# Minibinder variants against a bacterial DinB-like protein

The target was a bacterial DinB-like domain-containing protein, possibly a single domain of a longer chain.

Target sequence: MSEAERLIDQFQRAHDGDPWHGSPITAILKGVTARQAAKPPPNGAHSIWELVLHATGWRNEVARRATGAPAQDPEQGDWPEVGDPTPERWKAALAALDASHARLVDVVRGMPDAKLLQPTNDPRNRELGTGVSYYELLHGIVQHDAYHAGQIAILKRVMGL

Starting binder sequence: SEEEKKRKILREFYDKFKELVKEAMEKGLSKEEMKEKVRELAKKLEEEAEKKLKSEKIKKKALEVLEWLKKQFLKAIENDHLNPNKPFKPFF

Predicted complex (target, then binder):
Amino acid sequence: MSEAERLIDQFQRAHDGDPWHGSPITAILKGVTARQAAKPPPNGAHSIWELVLHATGWRNEVARRATGAPAQDPEQGDWPEVGDPTPERWKAALAALDASHARLVDVVRGMPDAKLLQPTNDPRNRELGTGVSYYELLHGIVQHDAYHAGQIAILKRVMGL
Amino acid sequence: SEEEKKRKILREFYDKFKELVKEAMEKGLSKEEMKEKVRELAKKLEEEAEKKLKSEKIKKKALEVLEWLKKQFLKAIENDHLNPNKPFKPFF
């Protein structure tokens, strides 16, 4: 089994499979309505909807970097605005999250193990020596998903969900 | 070499930001206080790059990366994504 196949297994487990901890993010989000997702928590914490947009954006940026592209912020920003919190827009946000998973899988499928050990195309790698390899980046997005899934799960509890 | 001087200046920004994060955790600095210190440090290092780097190509690159680092540090402060050992987001 290649390291790319091992990574895809981890992506799947975190997204809609059987992760080591908790539930996958799609199961955690099941039954959350647009209104619940948009509800701002106290003290400037991010809403469930903002967390979904943030996770989607970073999955897409990680997928883009995995092709060798230079590091940048996600195209839609680090914390995209929710906008008008309609059920139609919430359904679209959940569909975009699913699409971001598919994109990660597609980009990583077939990556050679030797490529994964190489540094990403990031000025921090070239200029500072403080950057990461493709291996670290791709395992990092799994950790990022789990981190924010935990935040979503807590927000649900606080809201009585 | 000029490349080494550039890297030293860029490394100083990174290291000084790590020190600022540790100081902020100890003293409870506000986000605005941290942001102002980052802006002051960036200005100082931009001036140092202008003085010490003779190659216009290397100087221009140094100034570009200093500006990019400043934006990343300011974002980390605003979003509460601070780690004194790793001041950027883990995978950015």

The site spanned several target helices and their neighbouring loops, mixing aromatic and aliphatic side chains with charged ones. The binder had 92 residues, arranged as three helices and a C-terminal loop, and initially lacked a reliable placement on the target. All structures and binding effects described here came from computation rather than measurement. Each variant was built on the running best and compared with it.

## The third helix and the C-terminus

The substitution p.Lys61Tyr, in the binder's third helix, was predicted to weaken binding. Neither the lysine nor the tyrosine version settled convincingly on the target, so no contact could explain the difference.

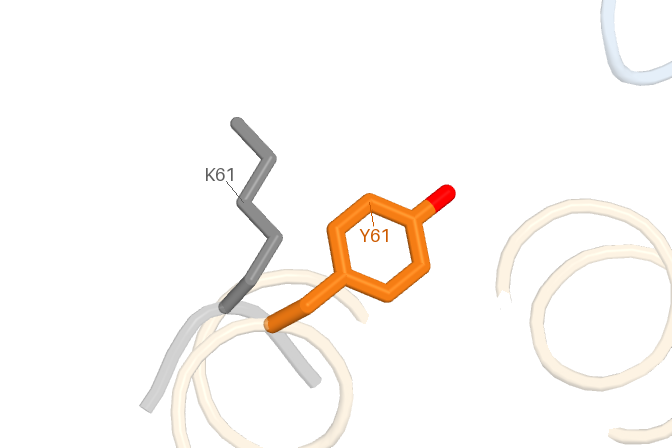
Binder p.Lys61Tyr, with the old binder overlaid on the new pose and no target residue near enough to draw; close-ups show old side chains in gray, new ones in orange and target residues in blue. In every panel, a dashed line is a polar contact in that particular model; a bond that most other predictions lack is treated as absent in the text.

With p.Phe92Glu, computed binding went down. An acid replaced the aromatic ring at the end of the binder's loop, but the complex remained too uncertain to interpret. The starting design stayed in place.

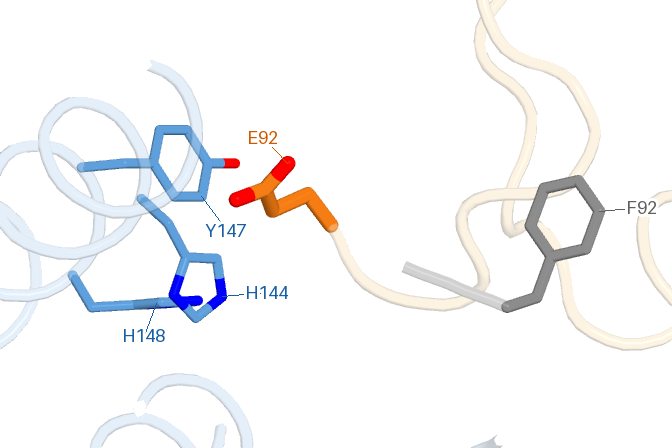
Binder p.Phe92Glu, old binder overlaid on the new pose, near target His144, Tyr147 and His148.

The p.Trp68Phe variant outperformed the start in silico. The binder now had a credible placement, with Phe68 of its third helix resting against target Pro123 and Arg124. Proline rings and arginine stems suit nonpolar packing, and phenylalanine perhaps fitted them better than the bulkier tryptophan. This became the running best.

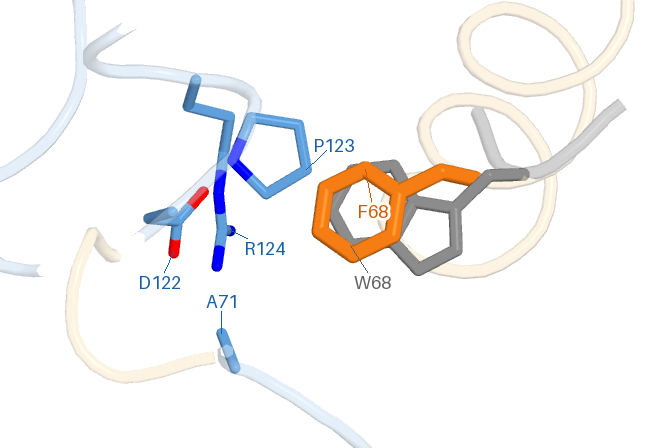
Binder p.Trp68Phe beside target Ala71, Asp122, Pro123 and Arg124.

## Around target Pro123 and Arg124

For p.Leu10Ile/p.Phe68Tyr/p.Gln72Phe, predicted affinity fell sharply. Binder Leu10, in the first helix, had lain against target Glu127, Phe68 against Pro123 and Arg124, and Gln72 against Arg124. With all three altered, the binder no longer docked reliably, and no single substitution could be blamed.

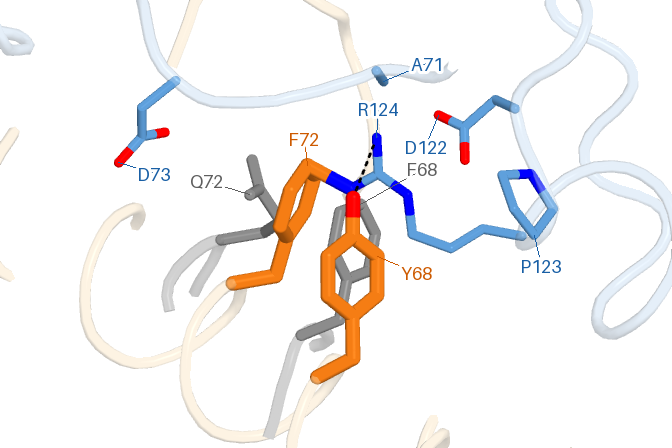
Binder p.Phe68Tyr and p.Gln72Phe with target Ala71, Asp73, Asp122, Pro123 and Arg124.

The combination p.Tyr14Met/p.Phe68Met/p.Phe91Trp left computed binding essentially unchanged. Binder Met68 kept the packing on target Pro123 and Arg124, suggesting that a flexible nonpolar chain could stand in for the ring. Binder position 14 shifted from target Thr130 to Leu128, and position 91 from His144 to Glu136. Other changes may have cancelled out: binder Gln72 gained a hydrogen bond to target Arg124, for example, while binder Asn79 lost one to target Trp79. The variant was not kept.

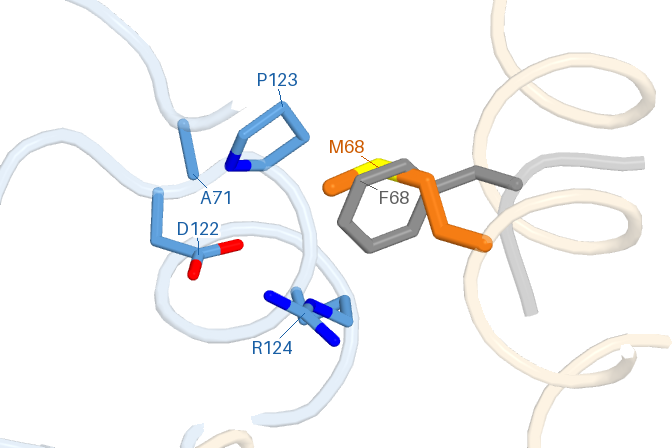
Binder p.Phe68Met against target Ala71, Asp122, Pro123 and Arg124.

A large predicted loss followed p.Lys6Gln/p.Phe68His/p.Lys89Arg, and the placement became uncertain. Binder Lys6 had formed a salt bridge with target Glu127, which neutral glutamine could not reproduce, and histidine was more polar than the ring it replaced. Either might have mattered, whereas binder Lys89 had made no lasting contact.

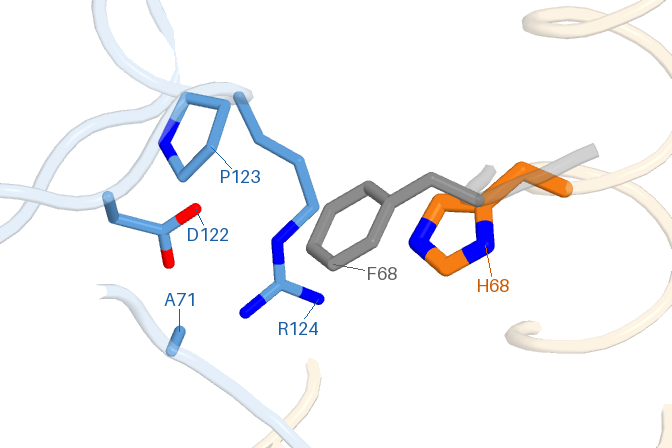
Binder p.Phe68His near target Ala71, Asp122, Pro123 and Arg124.

The p.Leu10Met/p.Phe68Glu/p.Phe91Thr variant underperformed heavily in silico. The original side chains had touched target Glu127, the Pro123–Arg124 pair and His144, respectively, and no dependable complex remained. Replacing both phenylalanines with polar residues plausibly removed too much nonpolar surface, though the effects were not separated.

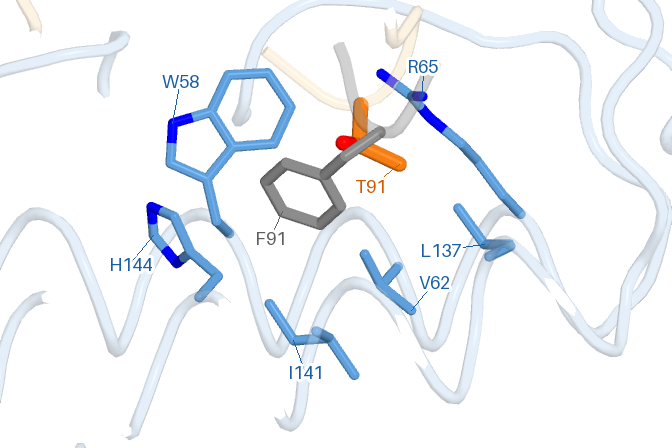
Binder p.Phe91Thr among target Trp58, Val62, Arg65, Leu137, Ile141 and His144.

## Around target Trp58 and Trp79

Together, p.Leu45Gln/p.Lys75Gln/p.Phe92Gly were predicted to strengthen binding. Position 45, in the binder's second helix, had no steady target contact in either form. Binder Lys75 had packed against target Trp58 and Asp78 and paired with Asp73, while Gln75 hydrogen-bonded to Asp73.

At the terminus, binder Phe92 had leaned on target Trp58 and made a backbone hydrogen bond to Arg124. The backbone of Gly92 bonded instead to target His54 and His144, perhaps because losing the side chain let it approach them. Binder Lys71, Gln72 and Pro90 also gained polar contacts with target Asp73, Arg124 and Arg65, respectively. Credit belonged to the set as a whole, which became the running best.

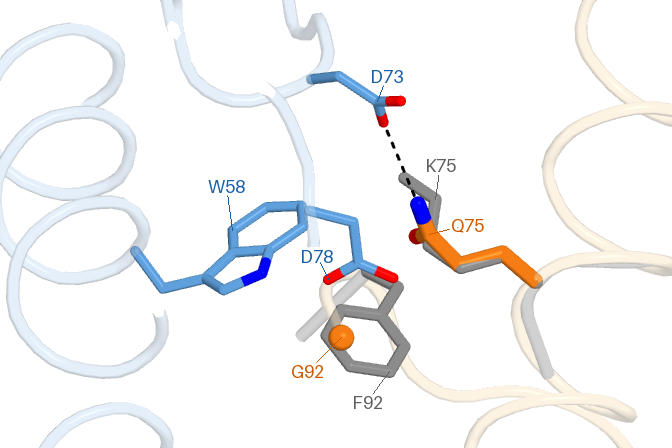
Binder p.Phe92Gly and p.Lys75Gln, old binder overlaid on the new pose, with target Trp58, Asp73 and Asp78.

Computed binding dropped steeply with p.Asn79Leu. Asn79, in the binder's third helix, had hydrogen-bonded to target Asp78 and Trp79. Leucine was similar in size but had no polar side-chain atoms, and the binder lost its defined placement, suggesting that these bonds helped to locate it.

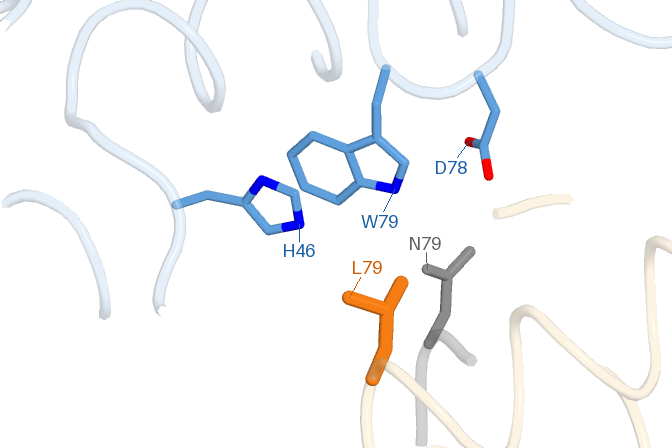
Binder p.Asn79Leu beside target His46, Asp78 and Trp79.

## Target Arg126 and Glu127, and the binder's second helix

Applied to this running best, p.Lys61Tyr produced a predicted gain. Binder Lys61 had held a positive charge close to target Arg126. Tyrosine removed that pairing, hydrogen-bonded to Arg126 and Glu127, and packed against Glu127. Binder Val65 lost its contact with Glu127 and binder Lys71 its salt bridge to target Asp73, but the variant was carried forward. The same substitution had scored a predicted loss in the starting design, so its benefit apparently depended on a binder already seated at this site.

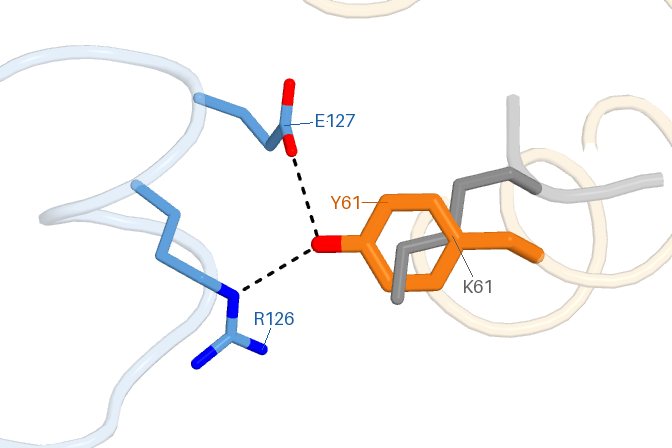
Binder p.Lys61Tyr with target Arg126 and Glu127.

Predicted affinity stayed about level with p.Lys52Glu. Neither side chain at this second-helix position engaged the target persistently, which probably explained why reversing the charge mattered so little. It was not adopted.

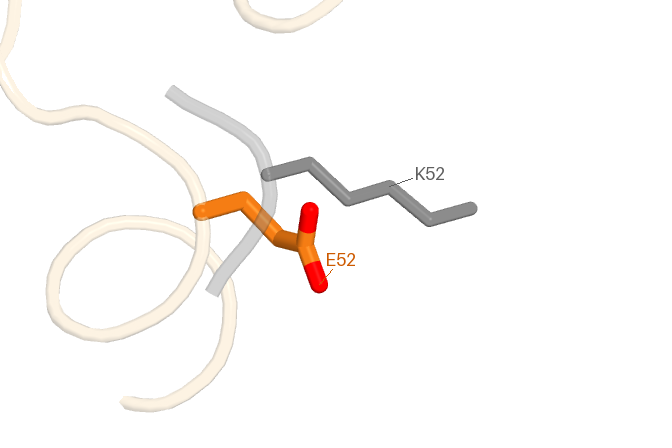
Binder p.Lys52Glu, with no target residue close enough to draw.

## The binder loop and its neighbours

The p.Tyr61His/p.Pro90His/p.Phe91Ile variant was predicted to weaken binding greatly. Binder His61 only grazed target Glu127, without tyrosine's hydrogen bonds. Binder Phe91 had by now nestled among target Trp58, Val62, Leu137, Gly140, Ile141 and His144, whereas Ile91 reached only Trp58, Ile141 and His144. Binder His90 gave up a backbone bond to target Arg124 but packed against it and bonded to the backbone of Thr130. The thinner contacts at 61 and 91 were likely causes, though neither was isolated.

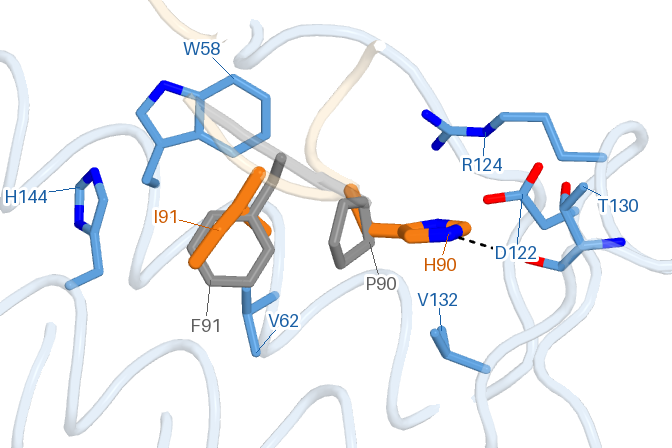
Binder p.Phe91Ile and p.Pro90His with target Trp58, Val62, Asp122, Arg124, Thr130, Val132 and His144.

On its own, p.Phe91Tyr lowered predicted affinity. The tyrosine hydrogen-bonded to the backbone of target Gly140 and still touched Trp58 and His144, but lost Val62, Leu137 and Ile141. Binder Gly92 also lost its bonds to target His54 and His144. Accommodating the hydroxyl seemed to shift the ring away from the aliphatic lining of the pocket, taking the terminus with it.

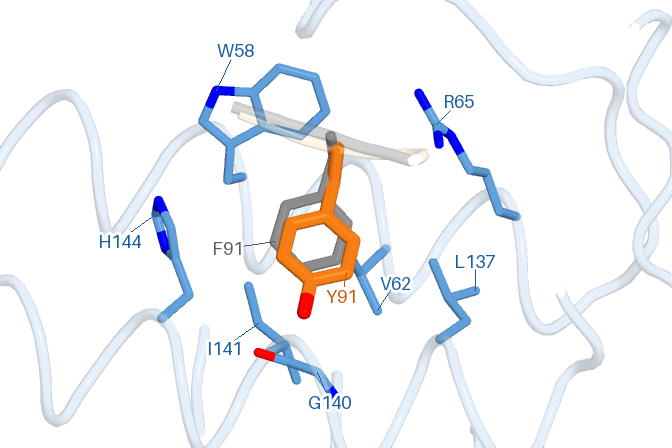
Binder p.Phe91Tyr among target Trp58, Val62, Arg65, Leu137, Gly140, Ile141 and His144.

The p.Pro90Asn variant performed about as well in silico as the running best. Binder Asn90 retained the backbone bond to target Arg124 and the packing on Val132. It lost the bond to Arg65 but added side-chain contacts with Arg124, apparently an even trade. Proline was retained.

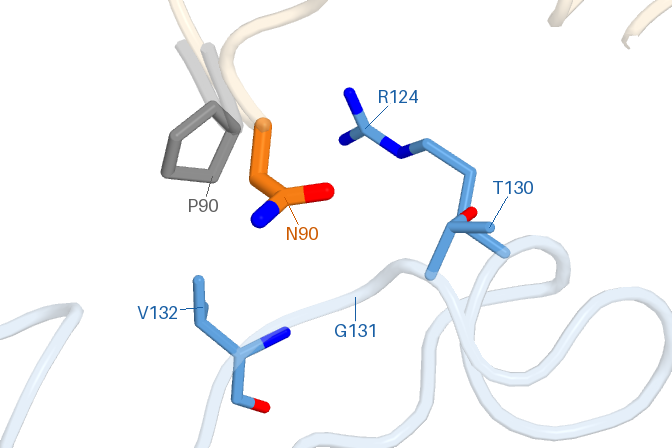
Binder p.Pro90Asn near target Arg124, Thr130, Gly131 and Val132.

With p.Arg7Lys/p.Leu69Tyr/p.Lys89Leu, computed binding went down substantially. Binder Arg7 had formed a salt bridge with target Glu127, but the shorter lysine merely brushed Arg126 and Glu127. Binder Tyr69 kept leucine's contact with target Leu128, adding packing on Arg124 and a bond to the Pro123 backbone. Binder Leu89 preserved the backbone bond to Arg124, while Pro90 came away from target Val132. The missing salt bridge or crowding by tyrosine could have outweighed the new contacts.

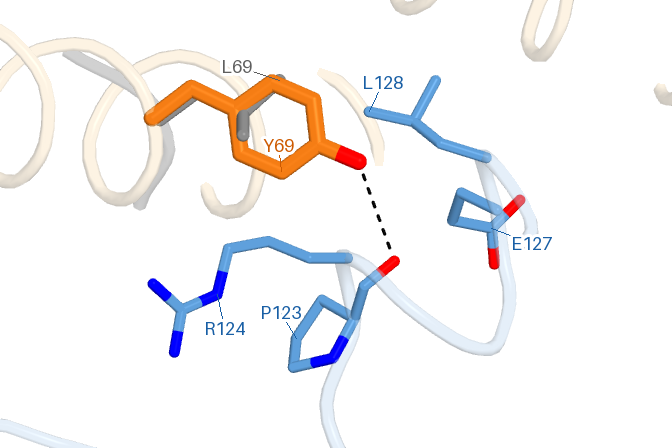
Binder p.Leu69Tyr with target Pro123, Arg124, Glu127 and Leu128.

## The target's Asp78 loop and Arg124

The substitution p.Asn79Thr brought a predicted loss. Although polar, threonine did not maintain the hydrogen bonds to target Asp78 and Trp79, and binder Gly92 let go of target His54 and His144. Taken with the leucine result, this suggested that the position needed both the reach and the hydrogen bonding of an amide.

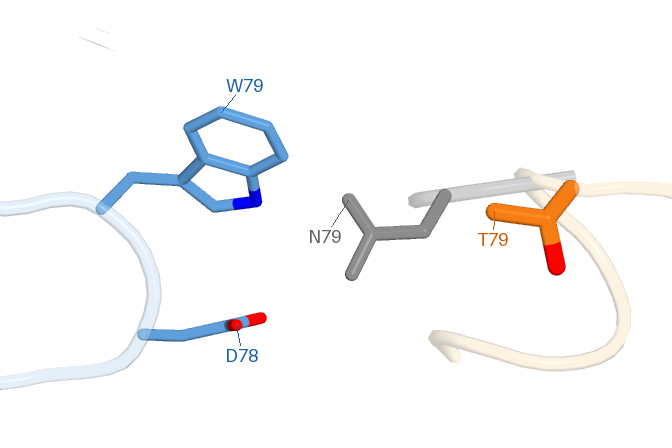
Binder p.Asn79Thr beside target Asp78 and Trp79.

Predicted affinity fell a long way for p.Tyr14Phe/p.Gln72Pro/p.Pro90Leu, and no trustworthy placement survived. Binder Tyr14 had rested on target Leu128 and Thr130, Gln72 on Arg124, and Pro90 on Val132, with backbone bonds to Arg65 and Arg124. A proline within the third helix could have distorted it, but it was not tested alone.

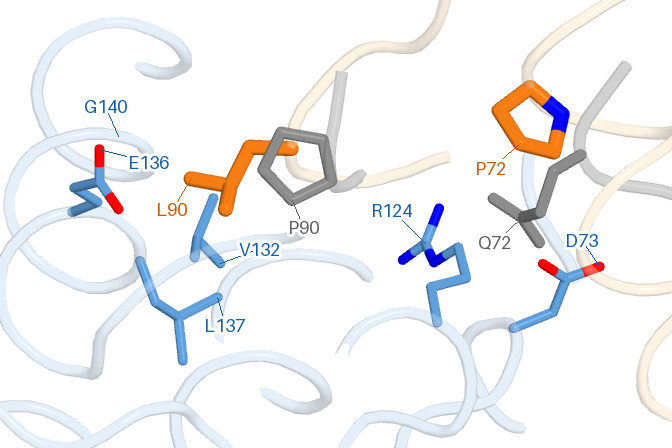
Binder p.Pro90Leu and p.Gln72Pro with target Asp73, Arg124, Val132, Glu136, Leu137 and Gly140.

Computed binding went up with p.Lys52Glu/p.Asn85Asp/p.Phe88Asp, which became the running best. In the binder's loop, Phe88 had lacked a steady partner, whereas Asp88 formed a salt bridge with target Arg124. Binder Phe68 also gained contact with target Asp122. Positions 52 and 85 made no lasting target contact before or after, and p.Lys52Glu alone had made little difference. The salt bridge was therefore the likeliest explanation, although a contribution from Asp85 could not be excluded.

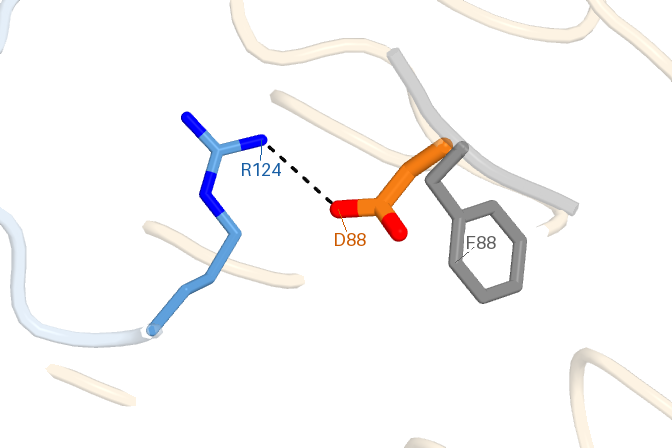
Binder p.Phe88Asp with target Arg124.

## What the target wanted from a binder

The overall best design carried p.Leu45Gln/p.Lys52Glu/p.Lys61Tyr/p.Trp68Phe/p.Lys75Gln/p.Asn85Asp/p.Phe88Asp/p.Phe92Gly. It far outperformed the start in silico, and its interface was predicted with confidence.

Final binder sequence: SEEEKKRKILREFYDKFKELVKEAMEKGLSKEEMKEKVRELAKKQEEEAEKELKSEKIKKYALEVLEFLKKQFLQAIENDHLNPDKPDKPFG

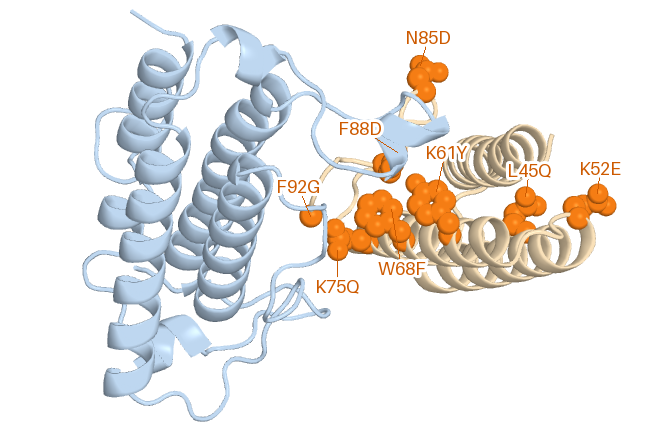
The whole final complex, with the target in pale blue, the binder in pale orange and side chains differing from the start as orange spheres.

The predictions favored nonpolar side chains at two binder positions. Phe68 covered target Ala71 and the stretch from Asp122 to Arg124, where methionine was tolerated in one combination. Phe91 filled the pocket lined by target Trp58, Val62, Leu137, Ile141 and His144, with Gly92 presenting its backbone to His54 and His144.

Around these, the predictions favored matched polar groups. Binder Asn79 supplied an amide for target Asp78 and Trp79, and Tyr61 a neutral hydrogen-bonding ring for Arg126 and Glu127. The best design also placed Gln75 at target Asp73, basic Lys6 and Arg7 at Glu127, and acidic Asp88 at Arg124, though these were never varied singly. Binder position 90 accepted proline or asparagine.

The predictions argued against leucine or threonine at binder position 79, tyrosine at 91, tryptophan at 68 and a positive charge facing target Arg126. Polar residues at 68 and proline at 72 also looked best avoided, although that evidence came only from combined substitutions.